# Nanobody substitutions against a Colwellia acyl-CoA thioesterase

The target was an acyl-CoA thioesterase from Colwellia.

Target sequence: MKLPTVKETIQIRYADLDPLDHVSNAVYGQYFELGRIAWYEAILKEQPDTVIPTTVVAKMTIDYILEIRLGDMVNVVTSCSKKGHKSFELTQLLFSNGKLATRSTVIMVGFNKETRKTCVPLIGWQPSDPM

Starting nanobody, numbered sequentially along the chain: QVQLVESGGGLVQAGGSLRLSCGASGTSSIFDTMGWYRQASGKQRELVASIHSIGIIVYADSVKGRFTISRDNAKNTVYLQMNSLKPEDTAVYYCKAARQDGVGGVKYWGQGTQVTVSS

A model of the two together, with the target as the first chain:
């Protein structure tokens, strides 16, 4: 099975803005998290029998390209670009008014709460098609 | 051995409510996924609702807004609150639980409980 590429609309809130009327850097992680939630939902709707263990963010790299302002039409696009042994890499893109505004690479690690050890996530799945 | 036991099924008039429970015995482990499936006579089993350790809940479109899934990890129990029941909700409801076991996913099914909604 190929992992999906999923687009999710982000509602920019007044509380998200810094004093320069741009989305605060501290908030971008929340937008990316909403994108990951939508991405997991798409997987589980397609294949409800998929077993997804707890996953944790091990590394996040964010490239800020364009500012985001209140009133922008913002979408996060989430895709799995690589799979490792007990990890997978997500590429997450924020588009503002159709233009690429932010790029993130996120390393997710499967985690078994009971054994407190890493585990293989997303068994039977392959990386997404290239974006 | 792990056993899932459903309860709370029965006969109810349309518009009524039922609450299904499914307790897991034979394990203290927390499952990565717990959920409810249903099978109406002559039809394929379909997902009703699932709740996942990653914090995600999935509902079938036909039950959104009427059914609520929840879990109590301390009791190893999953619940399905069914409101505004319709005759088309009539089915055998099955509990499912699953977890990673280090080599792959392991799945468990309950025996099922009948829900019958009369008009």
């Amino acid at each position: 099975m190929k992992l999906p590429t999923v687009k999710e609309t982000i509602q920019i809130r007044y509380a998200d803005l810094d004093p320069l009327d741009h989305v605060s850097n501290a908030v971008y992680g929340q937008y990316f998290e909403l994108g990951r939630i939508a991405w997991y939902e798409a997987i589980l709707k397609e294949q409800p029998d998929t077993v997804i263990p707890t996953t944790v963010v091990a590394k996040m790299t964010i490239d800020y390209i364009l500012e985001i302002r209140l009133g922008d039409m913002v979408n996060v696009v989430t895709s799995c670009s690589k799979k490792g042994h007990k990890s997978f890499e997500l590429t997450q893109l924020l588009f503002s008014n159709g233009k690429l505004a932010t790029r993130s690479t996120v390393i997710m690690v499967g985690f078994n709460k009971e054994t407190r050890k890493t585990c293989v996530p997303l068994i039977g799945w392959q990386p997404s098609d290239p974006m | 051995q792990v056993q899932l036991v459903e309860s709370g099924g029965g006969l109810v008039q349309a518009g009524g409510s039922l609450r299904l429970s499914c307790g897991a015995s034979g394990t203290s482990s927390i499952f990565d996924t717990m959920g409810w499936y249903r099978q109406a006579s002559g039809k394929q089993r379909e997902l009703v609702a699932s709740i996942h350790s990653i914090g995600i809940i999935v509902y079938a479109d036909s039950v959104k807004g009427r059914f609520t899934i929840s879990r109590d990890n301390a009791k190893n129990t999953v619940y399905l609150q069914m409101n505004s029941l319709k005759p088309e909700d009539t089915a055998v409801y099955y509990c499912k639980a699953a977890r990673q076991d280090g080599v792959g996913g392991v799945k468990y099914w309950g025996q099922g409980t009948q829900v019958t909604v009369s008009s």

All structures, and all judgments of whether binding rose, fell or held steady, were computed rather than measured.

## CDR3 and its neighbours along the target loops

The first variant combined S53->I in CDR2 with A98->L and V103->E in CDR3. Binder S53 had grazed target I52, P53, T54 and K113, A98 had brushed target V51, and V103 had no stable partner. The variant was a better predicted binder and became the parent sequence. Binder I53 only skimmed target T54, but L98 lay against target D49, and E103 formed a hydrogen bond to target H85 and a salt bridge with target K86. Elsewhere, binder G102 gained a backbone hydrogen bond with target V120 and binder K107 paired with target D49, while binder D32 and I54 lost some packing. A better anchored CDR3 may explain the gain, though no single substitution could be credited.

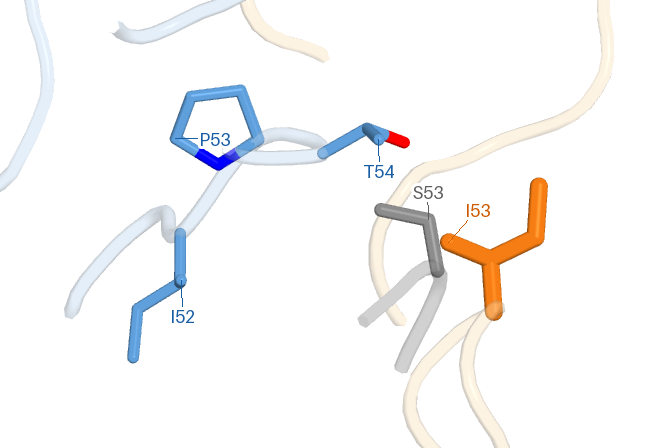
S53->I beside target I52, P53 and T54, with the old side chain gray, the new one orange and target residues blue. Dashes in these pictures mark polar contacts in a single prediction; the discussion ignores those that don't recur across predictions.

Next came L98->W, G102->A and G105->F, all in CDR3. Binder L98 had rested on target D49, G102 had bonded to the target V120 backbone, and G105 had grazed target V51 and I123. This combination was predicted to diminish binding sharply, and no reliable complex emerged. Adding large rings while removing flexible glycines may have disrupted the loop.

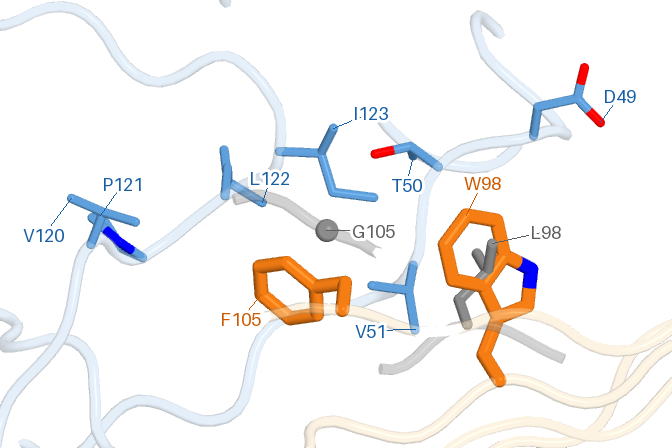
L98->W and G105->F near target D49, V51 and I123.

K96->Y and G105->W replaced the CDR3 lysine that formed a salt bridge with target D49 and the glycine near target V51 and I123. The result was expected to be a weaker binder. Binder W105 did pack against both hydrophobic residues, but Y96 hardly reached target D49, and the backbone bond from binder G102 disappeared. Losing the charge pair and crowding the loop could each have contributed.

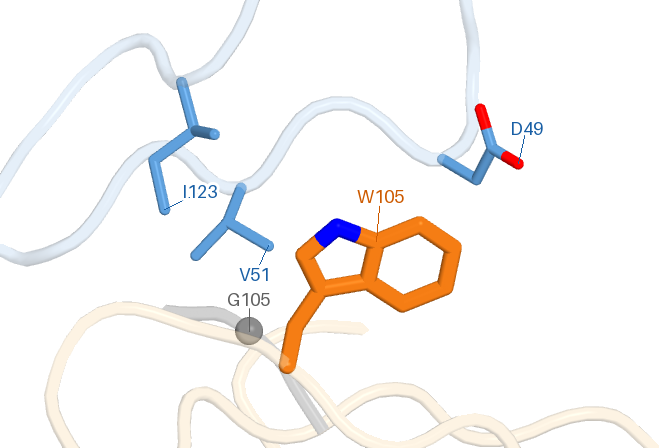
G105->W with target D49, V51 and I123.

D32->F in CDR1 was paired with Q100->I in CDR3. Binder D32 had lightly touched target P53, while Q100 had lain against target V51 and C119. The pair gave a much poorer predicted binder, with no trustworthy placement on the target. Both substitutions traded polar groups for hydrophobic ones, but the contacts did not reveal which mattered.

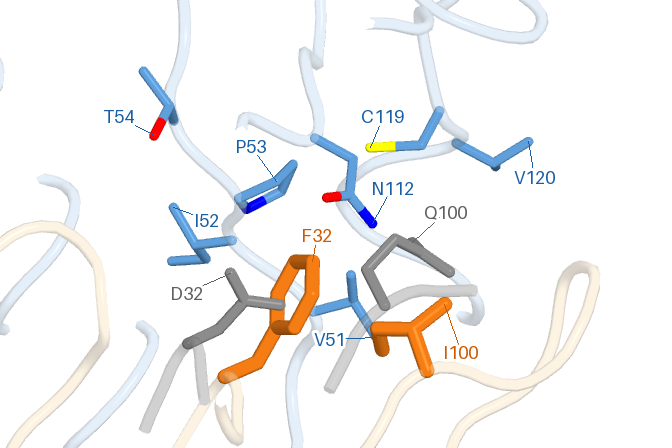
Q100->I and D32->F near target V51, P53 and C119.

## CDR2 beside target I52 and P53

H52->Q changed a CDR2 histidine that had no persistent target contact in this parent sequence. On its own, it was predicted to diminish binding greatly. The complex could not be modelled with confidence, and the contacts offered no explanation. The histidine may have helped shape CDR2 in this particular background.

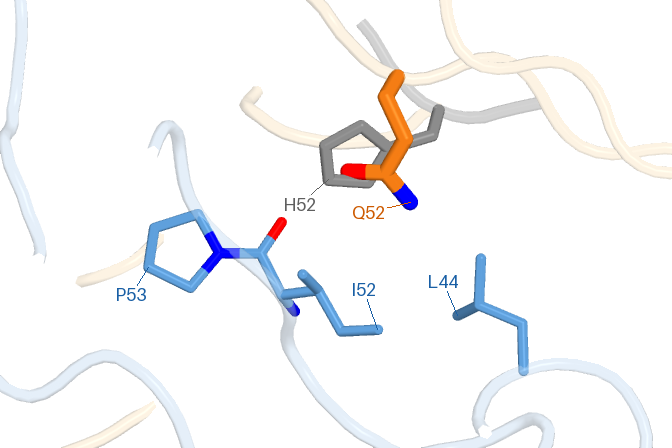
H52->Q near target L44, I52 and P53.

Binder I54, likewise without a steady partner at this stage, was changed by I54->F. This variant was a poorer predicted binder. The ring only brushed target I52 and P53, and binder E103 lost its hydrogen bond to target H85. The larger side chain may have shifted the nanobody without adding useful packing.

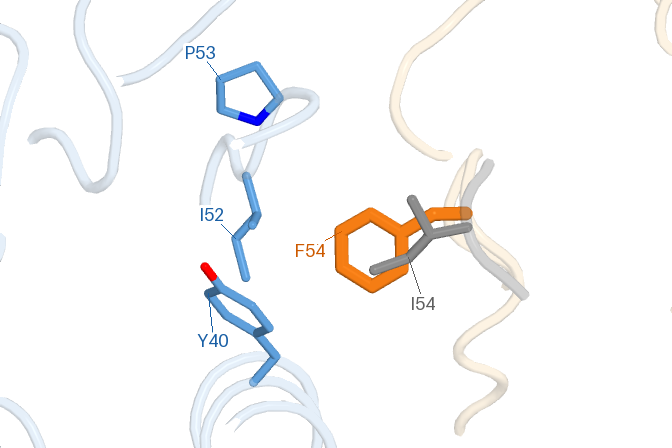
I54->F with target Y40, I52 and P53.

Another CDR2 variant carried H52->D and I57->L. Binder H52 had lacked a stable contact, and I57 had only grazed target E41. A far weaker binder was expected, and no dependable binding arrangement was found. An acid might be unwelcome near this largely hydrophobic surface, but its effect could not be separated from that of the leucine.

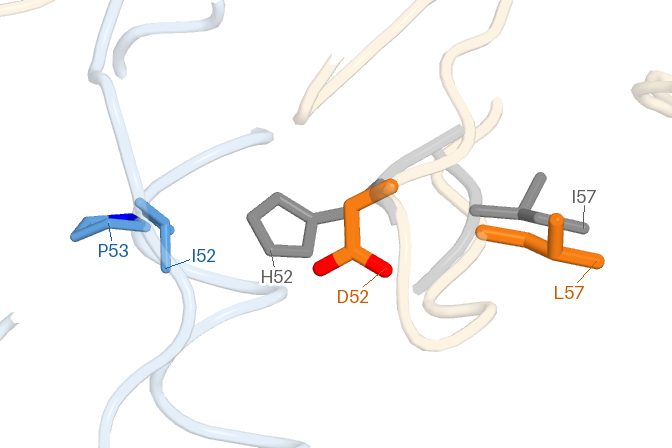
H52->D and I57->L near target I52 and P53.

## Around the acidic target residues E114 and D49

S29->T altered the CDR1 serine that hydrogen-bonded to target E114, and I53->T altered a CDR2 residue in slight contact with target T54. Predicted binding was essentially unchanged, so the parent sequence was kept. Binder T29 rested against target E114 in place of the hydrogen bond, and T53 still skimmed target T54. Neither that bond nor the isoleucine appeared essential.

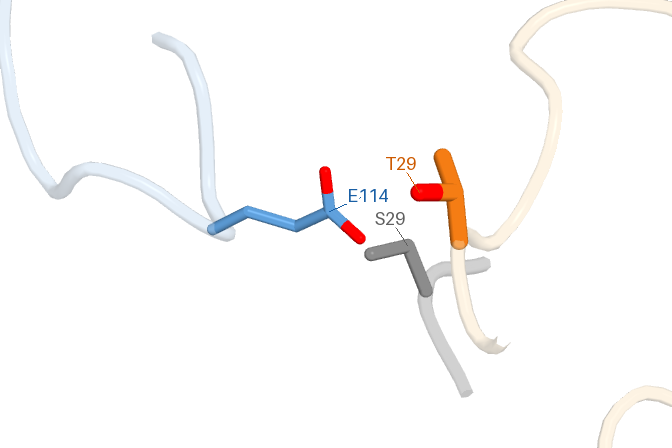
S29->T beside target E114.

L98->N replaced the CDR3 leucine lying against target D49. The substitution was predicted to diminish binding. Binder N98 packed against target V51 instead. A shorter, polar amide probably covered this stretch of loop less well than leucine, and it was a poor chemical match for valine.

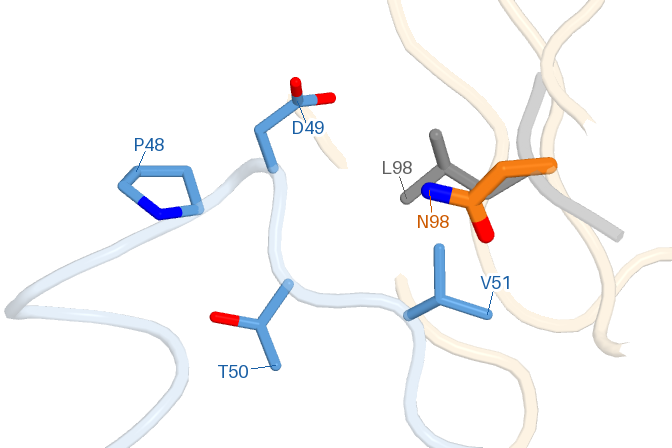
L98->N along target P48, D49, T50 and V51.

With S29->D, the binder serine bonded to target E114 became an acid. The variant was expected to be a weaker binder. Binder D29 sat close to the like charge of target E114, and the bond between binder E103 and target H85 was lost. Repulsion was the likely cause, since the previous serine replacement had also lost the E114 hydrogen bond without an evident cost.

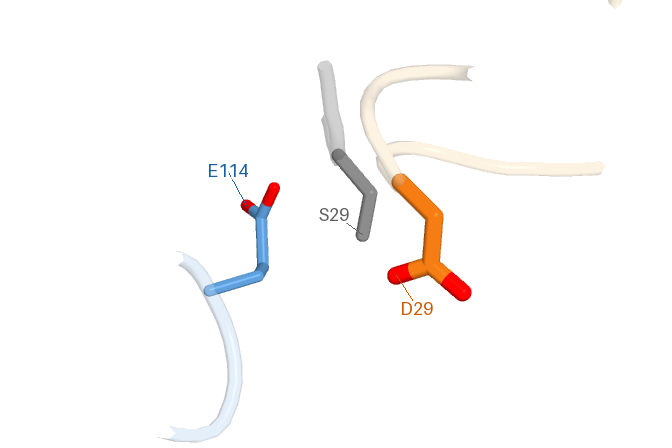
S29->D next to target E114.

K96->N, G102->Y and G105->N were then made together in CDR3. The original residues had supplied the salt bridge to target D49, the backbone bond to target V120 and light contact with target V51 and I123, respectively. This was a far poorer predicted binder, for which no convincing complex was obtained. Removing the charge or restricting the backbone could have been responsible, as in earlier combinations that replaced binder K96 or G102.

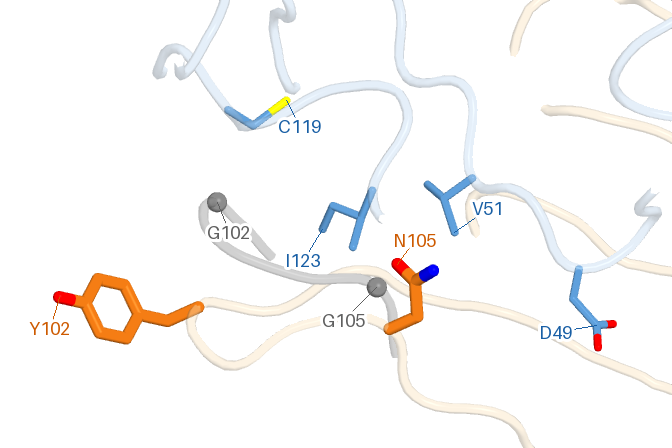
G105->N and G102->Y near target D49, V51, C119 and I123.

## The target helix and the surface around V51

I56->L and V58->I changed the CDR2 residues facing the target helix. Binder I56 had packed against target I37, Y40, E41 and L44, and V58 against target L44 and K45. Together they were predicted to boost binding, and both entered the parent sequence. Binder L56 kept its partners except I37, while I58 retained those of the valine. Packing also appeared between binder I30 and target E114, binder D32 and target V51, and binder I53 and target P53. Modest reshaping of these hydrophobic side chains may have seated the whole nanobody better.

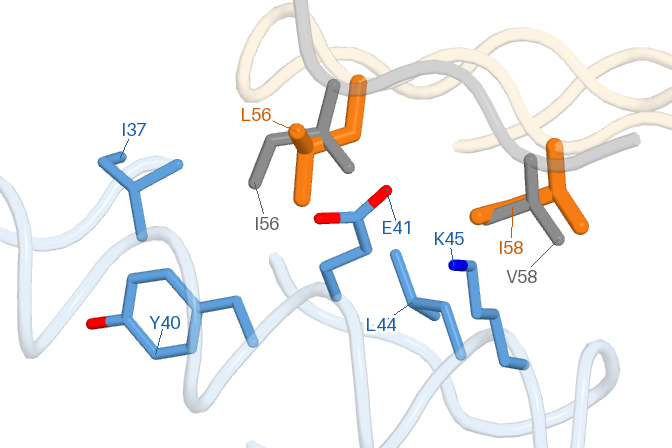
I56->L and V58->I against target I37, Y40, E41, L44 and K45.

G105->I added a side chain where CDR3 had only brushed target I123. The variant was expected to be a stronger binder and became the new parent sequence. Binder I105 packed against target V51 and I123, and binder E103 settled against target V120. Binder Y37 lost its hydrogen bond to target D49, and binder I53 and Q100 lost some packing. Isoleucine probably filled a hydrophobic space that glycine had left open. Tryptophan had reached the same partners, but its greater bulk and the accompanying K96->Y may have masked any benefit.

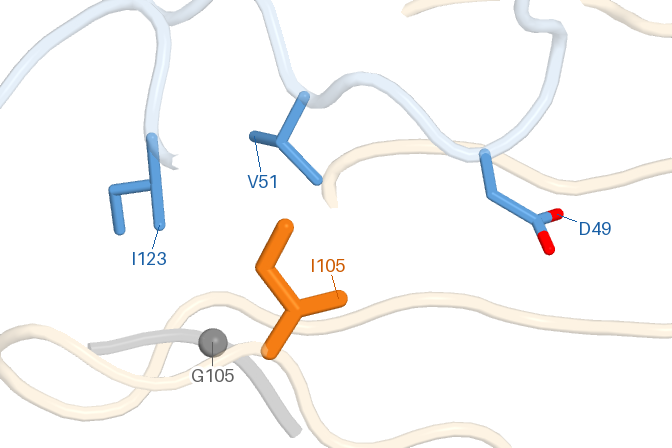
G105->I with target D49, V51 and I123.

The next variant joined I58->V with L98->K. Binder I58 had contacted target L44 and K45, and L98 had covered target D49 and V51. These substitutions were predicted to diminish binding greatly. Binder V58 touched target L44 and P48, while K98 formed a salt bridge and a backbone hydrogen bond with target D49 and still contacted V51. The binder's Q100, G102 and K107 contacts also shifted. The attractive new bonds did not explain the outcome. Perhaps another lysine was costly to bury where binder K96 and K107 already met D49, though the return to valine may also have hurt.

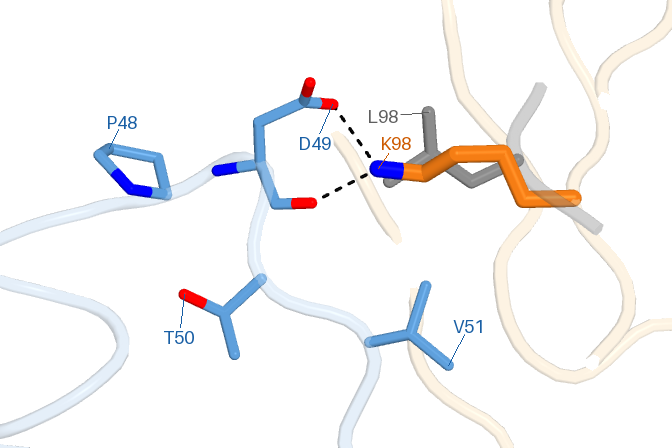
L98->K along target P48, D49, T50 and V51.

## The region around target Y40, L44 and I52

S29->Y, H52->Q and G104->T spanned all the CDRs. Binder S29 now only grazed target E114, H52 packed against target L44, and G104 brushed target I123. This variant was expected to bind about as well as the parent sequence, which was retained. Binder Y29 and T104 remained peripheral, while Q52 contacted target L44 and I52 and hydrogen-bonded to the I52 backbone. Binder I54 gained target T54, and binder I58 exchanged target K45 for E41. The contrast with H52->Q alone suggested that glutamine's effect depended on the surrounding sequence.

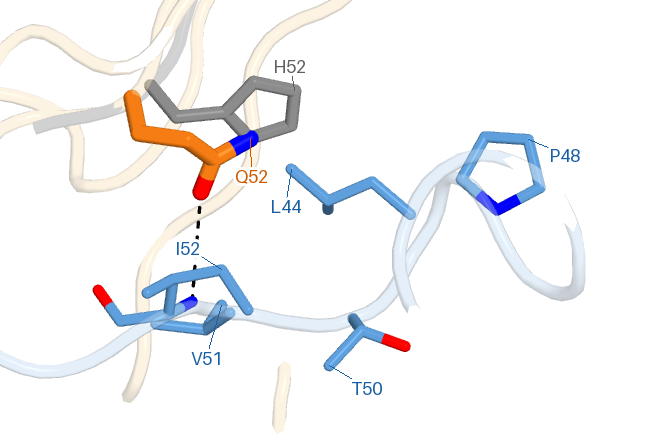
H52->Q near target L44, V51 and I52.

S29->Y and H52->Q were also combined with I54->F. Binder S29 and H52 had the contacts just described, and I54 lay against target Y40 and I52. The combination was a poorer predicted binder. Binder Y29 again skimmed target E114, Q52 touched target L44 without the backbone bond, and F54 kept target I52 but lost Y40. Poor fit of the ring would agree with the earlier I54->F result, although G104->T was also absent here.

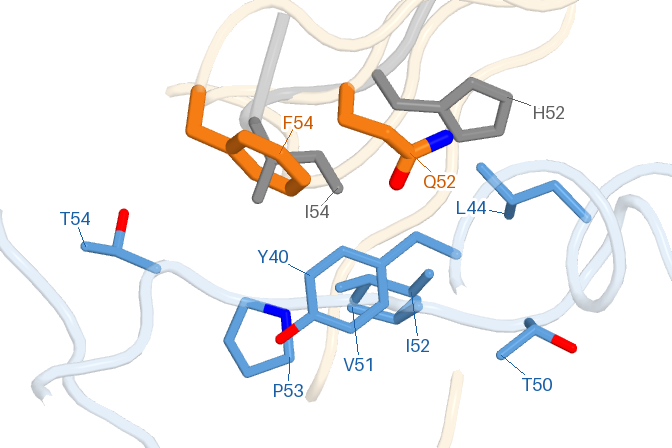
I54->F and H52->Q near target Y40, L44 and I52.

T33->V, I54->M and L98->F changed a CDR1 residue grazing target T50, the CDR2 residue against target Y40 and I52, and the CDR3 residue over target D49 and V51. The variant was expected to be a much weaker binder. Binder V33 and M54 kept their predecessors' partners, while F98 retained only target D49. Lost packing against V51 may have contributed, but so small a difference hardly explained so large a decline.

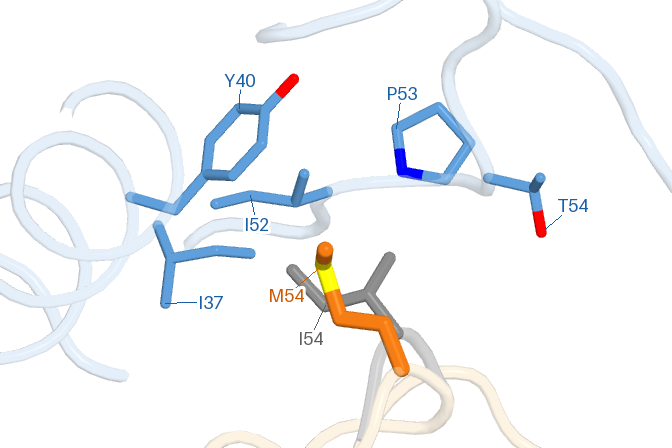
I54->M near target I37, Y40, I52 and P53.

## What this target wants from a binder

The best design carried S53->I, I56->L, V58->I, A98->L, V103->E and G105->I. It was a far better predicted binder than the starting nanobody, with a confidently modelled interface.

Its sequence: QVQLVESGGGLVQAGGSLRLSCGASGTSSIFDTMGWYRQASGKQRELVASIHIIGLIIYADSVKGRFTISRDNAKNTVYLQMNSLKPEDTAVYYCKALRQDGEGIVKYWGQGTQVTVSS

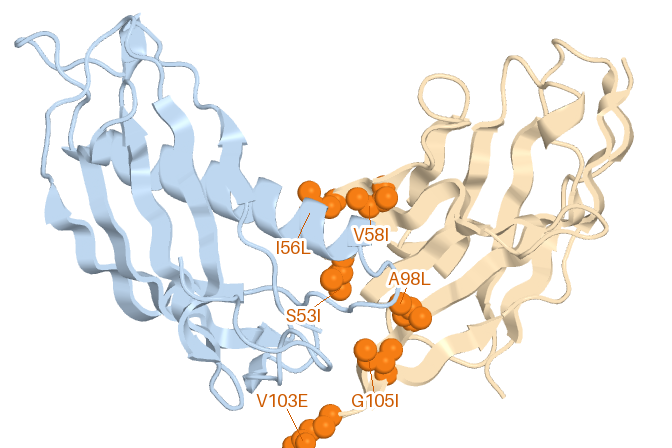
The whole final complex, with the target pale blue, the binder pale orange and side chains that differ from the start as orange spheres.

The predictions favored medium-sized aliphatic side chains in two regions. In CDR2, binder I54, L56 and I58 covered target Y40, E41, L44, K45 and I52, with binder H52 also against L44. In CDR3, binder L98 lay over target D49 and V51, and I105 spanned target V51 and I123. Leucine at binder position 98 and isoleucine at 105 each had support from a single-substitution comparison.

Around this packing, the favored design kept binder K96 and K107 paired with target D49, Q100 bonded to the target V120 backbone, and E103 against target H85 and V120. Binder I30 contacted target E114. Lysine at binder position 96 and glycine at 102 seemed worth preserving, though neither was replaced alone.

The predictions disfavored an acid at binder position 29, where neutral residues appeared tolerable, as well as phenylalanine at 54 and asparagine at 98. Lysine or aromatic rings at 98, and rings at 105, appeared only in combinations with weaker predicted binding. Replacing binder H52 was risky and depended on context. Overall, the predictions favored a close hydrophobic fit over added bulk or further charge pairs with target D49.